Mutating a nanobody against a DUF4911 domain-containing protein

The target, a DUF4911 domain-containing protein from Desulfovibrionaceae: MAKKRTRKPRPPLPAPSWSSMLYARIDKKYIGMFRFLLEAQDNLGYASVVDNYECILKITFSPHQEREMRAFLKGMQTTIPFEVFERPAT

The starting binder, a nanobody of 116 residues: EVQLVESGGGLVQPGRSLTLSCAASGFTISDYAMGWYRQAPGKQRELVAAIQLDLIVYADSVKGRFTISRDNAKNSIYLQMNSLRPEDTALYYCAAVDNYYQLAYWGQGTQVTVSS

The site centres on a target helix bearing Gly32, Met33, Arg35, Phe36, Glu39 and Ala40. Binder Ala33, Tyr37, Leu47, Ala50, Ala95 and Val97 surround target Phe36. The nanobody's CDR2 loop covers target Tyr30 and Met33, while CDR3 reaches target Lys28, Gly32 and Arg35. Numbering is sequential along each chain and follows no antibody scheme.

All structures and binding outcomes here are computational estimates, and none has been measured. Each round mutates the baseline, the best binder so far. Mutations arrive in groups, so their individual effects can only be inferred.

1. What happens with p.Leu53Ser in CDR2 and p.Ala104Arg in CDR3? The design ranks better and becomes the baseline. Ala104 has no steady partner, whereas the long, positive arginine lies against target Glu39 and forms a salt bridge, a plausible source of the gain. Ser53, like the leucine, only grazes target Lys29. Nearby, however, binder Asp54 gains a hydrogen bond to target Tyr30 and binder Leu55 reaches target Ile80, so CDR2 may contribute too.

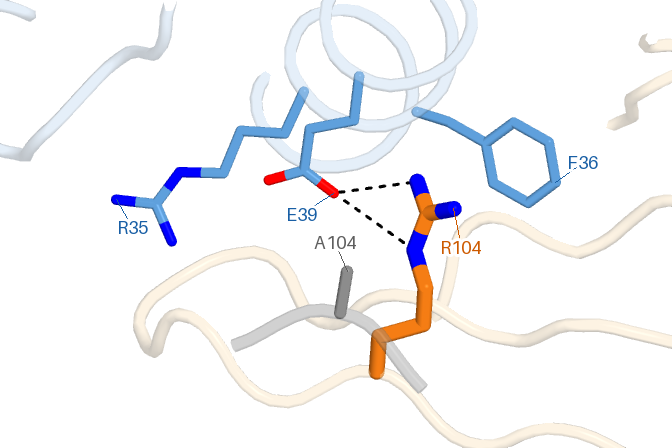
The p.Ala104Arg mutation, with the old side chain gray, the new one orange, and target Arg35, Phe36 and Glu39 blue. The close-ups each come from a single predicted structure, whose polar contacts are dashed; the description keeps to bonds found in a majority of the models.

2. How do p.Ile51Val, p.Asn99Phe and p.Arg104Lys fare together? They come out behind in the prediction. Lysine keeps the salt bridge to target Glu39, and binder position 51 still only brushes target Met33. The clearest difference is at position 99: phenylalanine rests against target Lys28 and Ile31 but cannot make asparagine's hydrogen bond to the backbone of target Gly32. The extra packing may not repay that loss.

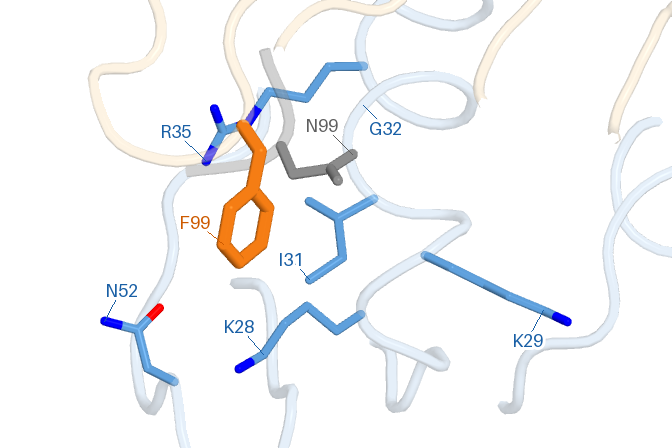
The p.Asn99Phe mutation beside target Lys28, Ile31 and Gly32.

3. What if CDR3 takes p.Val97Thr, p.Tyr101Gly and p.Gln102Glu? This variant ranks worse, and its placement is too uncertain to show new contacts. In the baseline, Val97 lies against target Arg35 and Phe36, Gln102 touches that same arginine, and Tyr101 has no steady partner. A hydroxyl beside the aromatic ring or a more flexible loop might cost more than glutamate could gain near a positive charge.

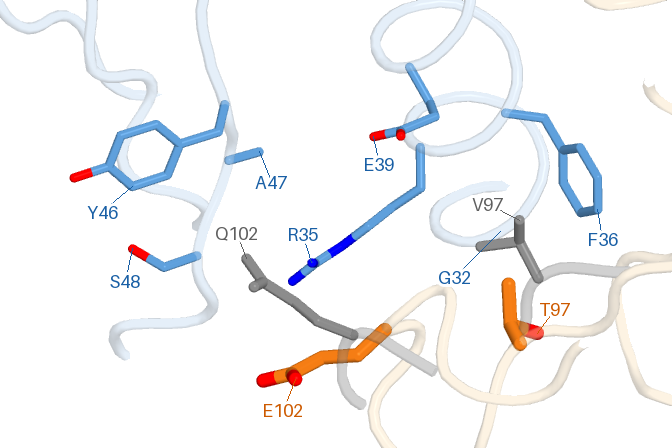
The p.Val97Thr and p.Gln102Glu mutations near target Arg35, Phe36 and Glu39.

4. Where do p.Thr28Ser in CDR1 and p.Val57Tyr in CDR2 leave us? The pair comes out ahead in the prediction, and both are carried forward. Binder position 28 has no steady target contact either way, and tyrosine meets target Leu37 as valine does, so direct contacts explain little. The larger ring may help settle CDR2, since binder Gln52 and Asp54 now rest against target Tyr30 and binder Ser53 hydrogen-bonds to the backbone of target Lys29.

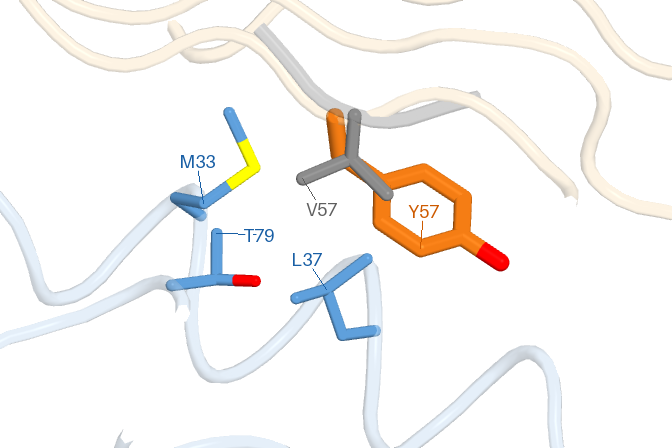
The p.Val57Tyr mutation with target Met33, Leu37 and Thr79.

5. What would you expect from p.Ala96Asp with p.Tyr100Ile? The result ranks far worse and has no reliable pose. The baseline's Ala96 sits at the fringe of target Phe36, where a charge may be hard to accommodate. Isoleucine also removes the ring that lies against target Lys28 and Asn52. Either change could be responsible.

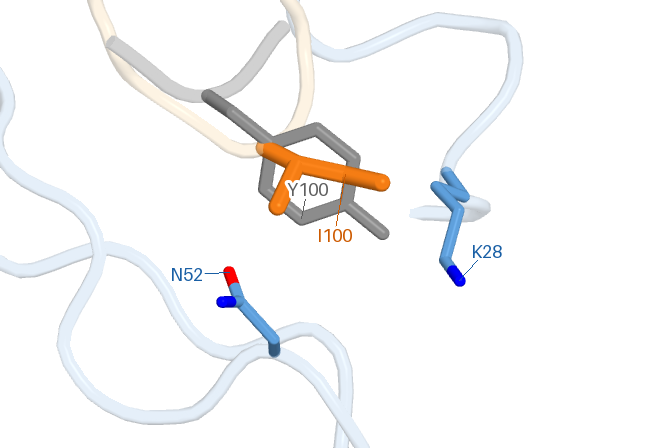
The p.Tyr100Ile mutation beside target Lys28 and Asn52.

6. And p.Gly35Pro with p.Tyr100Arg? This pair falls far behind in the prediction, and the binder cannot be placed with confidence. Binder Gly35 lightly touches target Phe36, and proline could distort the backbone there. Arginine, meanwhile, would bring a positive charge to where the tyrosine meets target Lys28, itself positive.

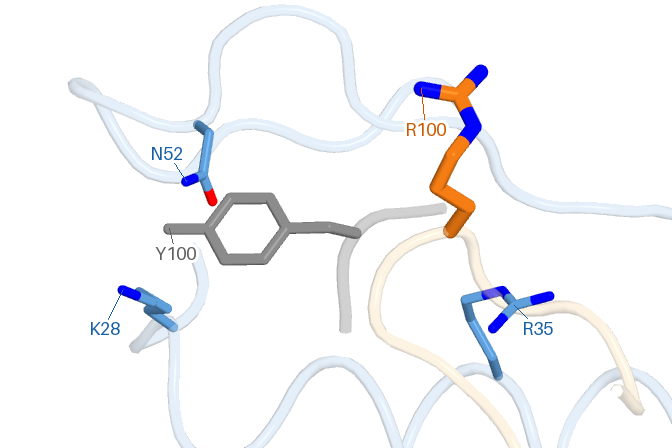
The p.Tyr100Arg variant laid onto the earlier design's pose, with target Lys28, Arg35 and Asn52.

7. What do two lysines, p.Leu55Lys and p.Arg104Lys, do? They rank worse than the baseline. Binder Leu55 nestles among target Tyr30, Met33 and Ile80, but lysine retains only Tyr30, and binder Asp54 stops packing against that ring. A charged tip probably suits this hydrophobic patch poorly. Binder Lys104 preserves the salt bridge to target Glu39, although its packing shifts to target Phe36.

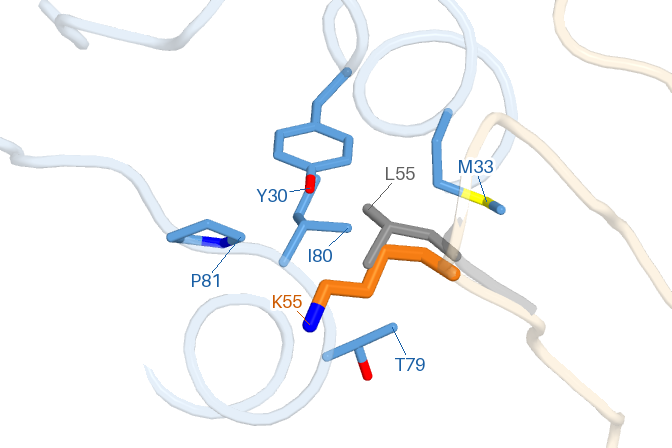
The p.Leu55Lys mutation among target Tyr30, Met33 and Ile80.

8. How does CDR3 respond to p.Asp98Pro, p.Tyr100Asp and p.Tyr101Asn? The design ranks better, and all three join the baseline. Pro98 gives up a salt bridge to target Arg35 but keeps the backbone hydrogen bond. Asp100 trades tyrosine's contacts with target Lys28 and Asn52 for another bond from the binder's backbone to that arginine. Where Tyr101 has no steady partner, Asn101 lies against target Ser48 and Val49 and hydrogen-bonds to the latter's backbone. Elsewhere, binder Leu55 gains target Pro81 and binder Val97 gains target Gly32, while hydrogen bonds to target Lys28 and Lys29 disappear, as does binder Gln102's packing on the arginine. A stiffer loop that reaches the target's strand plausibly outweighs these losses.

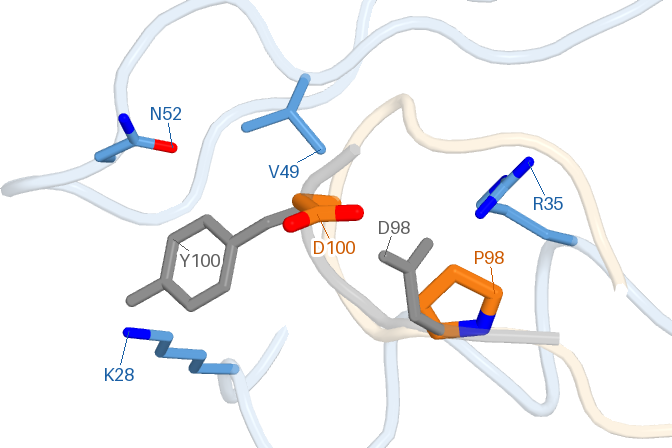
The p.Tyr100Asp and p.Asp98Pro mutations with target Lys28, Arg35, Val49 and Asn52.

9. What follows from p.Ile51Leu, p.Leu55Asp and p.Ala95Ser? The trio comes out far behind in the prediction. Binder position 51 remains marginal, and Ser95 still meets target Phe36. Aspartate, though, replaces leucine's packing against target Tyr30, Met33, Ile80 and Pro81 with glancing contact on the first two, and binder Ser53 and Asp54 lose their hold on the tyrosine. New bonds from the CDR3 backbone to target Arg35 apparently cannot compensate for a short, charged residue on this oily patch.

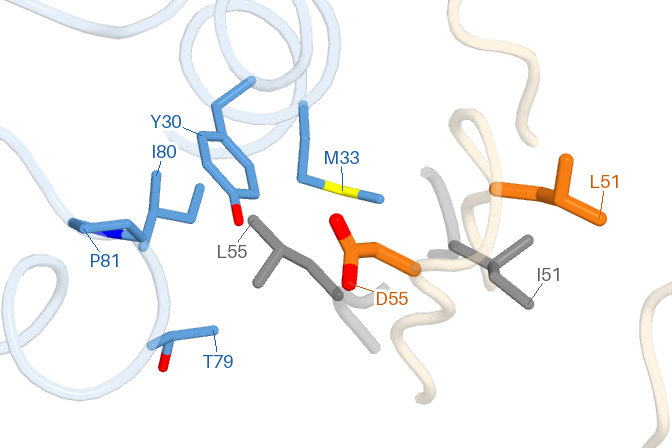
The p.Leu55Asp and p.Ile51Leu mutations near target Tyr30, Met33, Ile80 and Pro81.

10. Which way do p.Ala33Asp and p.Asn101Val move the design? It ranks far worse, with no dependable pose. Binder Ala33 fits against target Gly32, Met33 and Phe36, where aspartate would probably bury an unpaired charge. Valine also lacks the amide of binder Asn101, the residue that bonds to the backbone of target Val49.

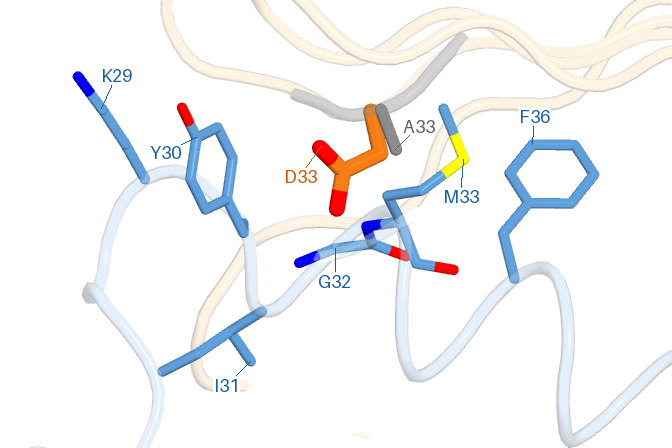
The p.Ala33Asp variant laid onto the earlier design's pose, with target Gly32, Met33 and Phe36.

11. What about p.Ile51Leu with p.Asn101Ile? The prediction puts them far behind. Binder position 51 skims target Met33 as before, which points toward position 101. Isoleucine loses target Ser48 and Val49, including the hydrogen bond, and merely brushes target Arg35. Binder Asp100 and Gln102 also lose their backbone bonds to that arginine, suggesting that asparagine positions the surrounding loop.

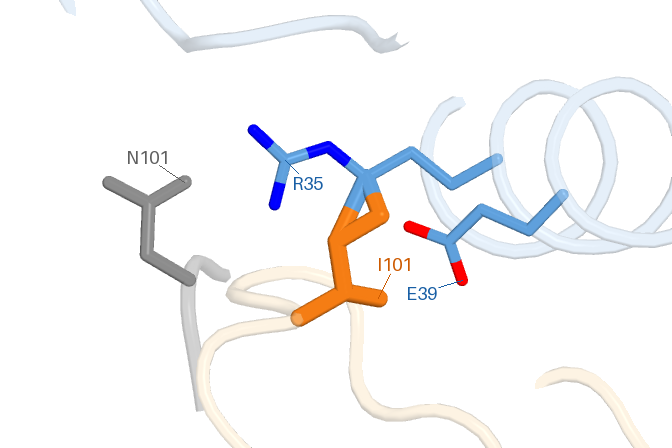
The p.Asn101Ile mutation, with the old binder laid onto the new pose, beside target Arg35 and Glu39.

12. How do three larger side chains, p.Ser53Ile, p.Asp100Glu and p.Asn101Tyr, compare? They rank far worse. Ile53 contacts target Lys29 in place of Tyr30, Glu100 loses the backbone bond to target Arg35, and Tyr101 leaves the target strand without finding a steady partner. Keeping the charge at binder position 100 is not enough in this combination, perhaps because the loop needs compact residues.

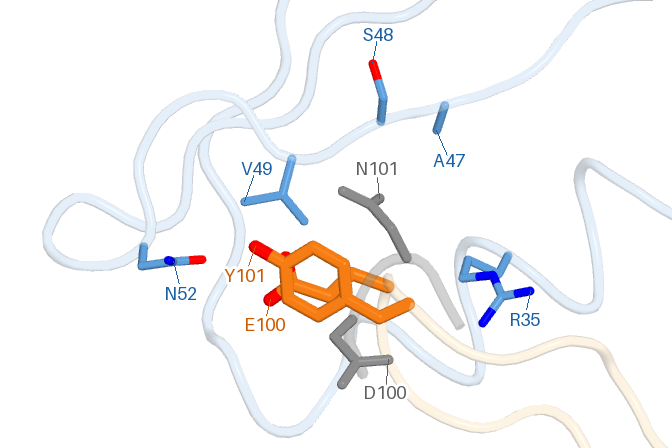
The p.Asn101Tyr and p.Asp100Glu mutations with target Arg35, Ser48 and Val49.

13. What if p.Tyr57Val and p.Asp100Tyr restore two starting residues? The design comes out behind in the prediction. Valine still touches target Leu37, but tyrosine loses the backbone bond to target Arg35 and only grazes its surroundings. Binder Leu47, Ser53 and Leu55 lose packing on target Leu37, Tyr30 and Pro81, respectively. New hydrogen bonds to target Asp42 and Lys28 seem insufficient to offset this loosening.

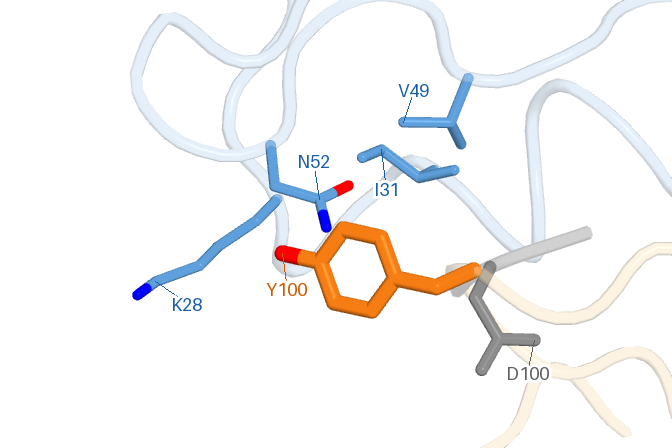
The p.Asp100Tyr mutation near target Lys28, Ile31, Val49 and Asn52.

14. Where would you place p.Leu55Met with p.Arg104His? This round ranks worse. Methionine keeps target Tyr30 and Pro81 but exchanges Met33 and Ile80 for Thr79, while binder Ser53 and Asp54 stop packing against the tyrosine. Histidine, shorter and mostly neutral, offers target Glu39 a hydrogen bond in place of a salt bridge. Both leucine's branched shape and arginine's charge may matter.

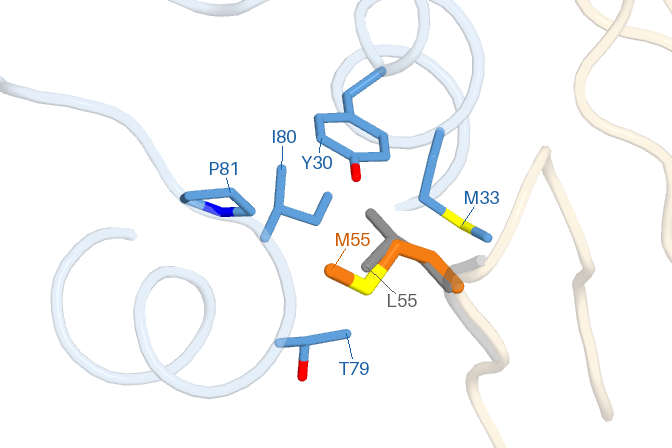
The p.Leu55Met mutation among target Tyr30, Met33, Thr79, Ile80 and Pro81.

15. What comes of p.Asp100Gly and p.Arg104Lys? They finish behind the baseline in the prediction. Glycine keeps the backbone bond to target Arg35, and lysine keeps the salt bridge to target Glu39 but loses arginine's packing there. Binder Leu55 loses target Pro81, although bonds to the backbone of target Lys28 and Lys29 return. These mixed changes give no clear explanation, though a floppier loop is possible.

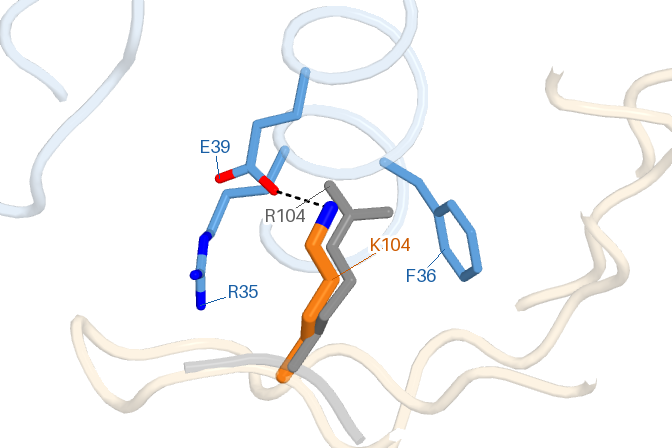
The p.Arg104Lys mutation beside target Arg35, Phe36 and Glu39.

16. How does the binder take p.Asp54Ala with p.Asn99Tyr? It ranks far worse. Alanine loses both the hydrogen bond and the packing with target Tyr30, and neighbouring CDR2 contacts thin out. Tyrosine behaves like phenylalanine in round 2, touching target Lys28 and Ile31 while forfeiting the bond to the backbone of target Gly32. Both short polar residues probably serve as anchors.

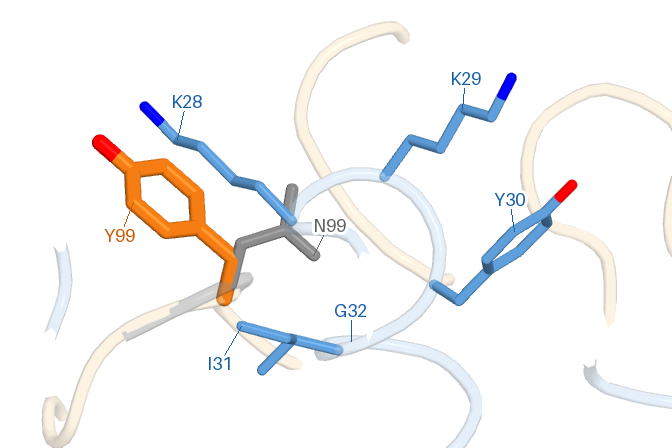
The p.Asn99Tyr mutation with target Lys28, Tyr30, Ile31 and Gly32.

17. What is the effect of p.Val97His, p.Asn101Ile and p.Arg104His? The variant lands far behind in the prediction. His97 keeps target Phe36 but loses Gly32 and Arg35, Ile101 again lets go of the target strand, and His104 scarcely reaches target Glu39. Binder Pro98 also loses its bond to target Arg35, so the cost is probably spread along CDR3.

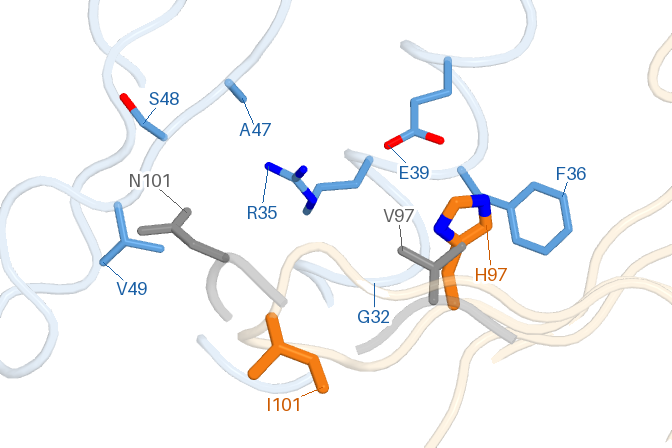
The p.Val97His and p.Asn101Ile mutations near target Gly32, Arg35, Phe36, Ser48 and Val49.

18. And if we combine p.Ala95Met with p.Val97Thr? The combination ranks far worse. Both residues still touch target Phe36, but threonine lacks valine's contacts with target Gly32 and Arg35. Binder Pro98 loses its backbone bond to that arginine as binder Asn101 gains one, and some CDR2 packing goes. Methionine may crowd the pocket, or threonine may be too polar for it.

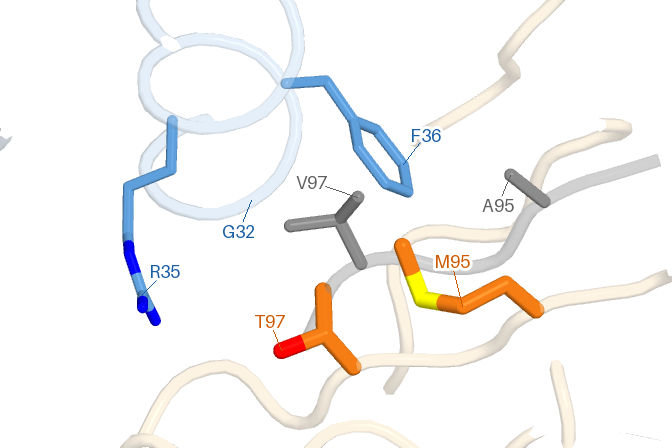
The p.Val97Thr and p.Ala95Met mutations with target Gly32, Arg35 and Phe36.

19. What do two aromatic rings, p.Ala50Phe and p.Pro98Trp, bring? They come out far behind in the prediction, and no trustworthy pose emerges. Binder Ala50 already touches target Met33 and Phe36, so phenylalanine probably lacks room. Tryptophan also removes proline's constraint where the binder's backbone bonds to target Arg35.

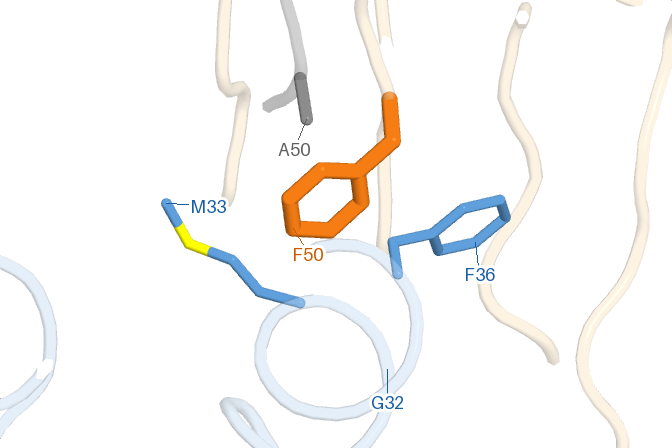
The p.Ala50Phe mutation beside target Gly32, Met33 and Phe36.

The best design overall is the baseline from round 8, carrying p.Thr28Ser, p.Leu53Ser, p.Val57Tyr, p.Asp98Pro, p.Tyr100Asp, p.Tyr101Asn and p.Ala104Arg. It ranks far better than the start, and its interface is predicted with moderate confidence.

Its sequence: EVQLVESGGGLVQPGRSLTLSCAASGFSISDYAMGWYRQAPGKQRELVAAIQSDLIYYADSVKGRFTISRDNAKNSIYLQMNSLRPEDTALYYCAAVPNDNQLRYWGQGTQVTVSS

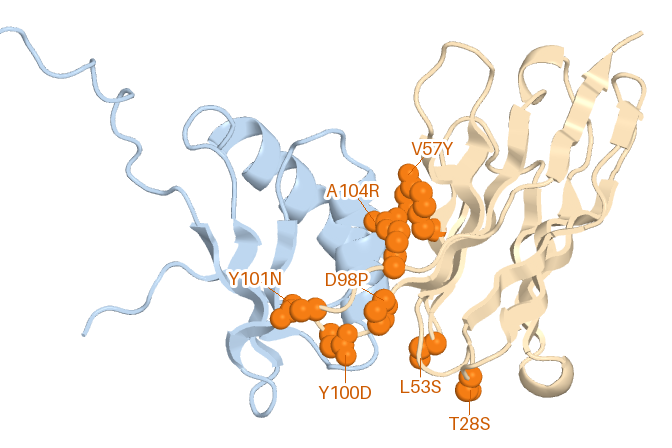
The whole final complex, with the target pale blue, the binder pale orange, and side chains that differ from the start as orange spheres.

So what does this target want from a binder? Around target Met33 and Phe36, the predictions favor a snug nonpolar pocket, with small Ala33, Ala50 and Ala95 bordered by the binder's Val97, Tyr37 and Leu47. In CDR2 they favor branched, hydrophobic Leu55 on the patch around target Ile80, short polar Ser53 and Asp54 beside target Tyr30, and aromatic Tyr57 on target Leu37.

In CDR3, the predictions favor Pro98 and Asp100 presenting their backbone to target Arg35, and the small amides Asn99 and Asn101 bonding to the backbone of target Gly32 and Val49. Long, positive Arg104 pairs with target Glu39. Although no mutation is tested alone, the predictions argue against bulk or added polarity in the pocket, a charge at binder position 55, and hydrophobic or aromatic replacements for either asparagine.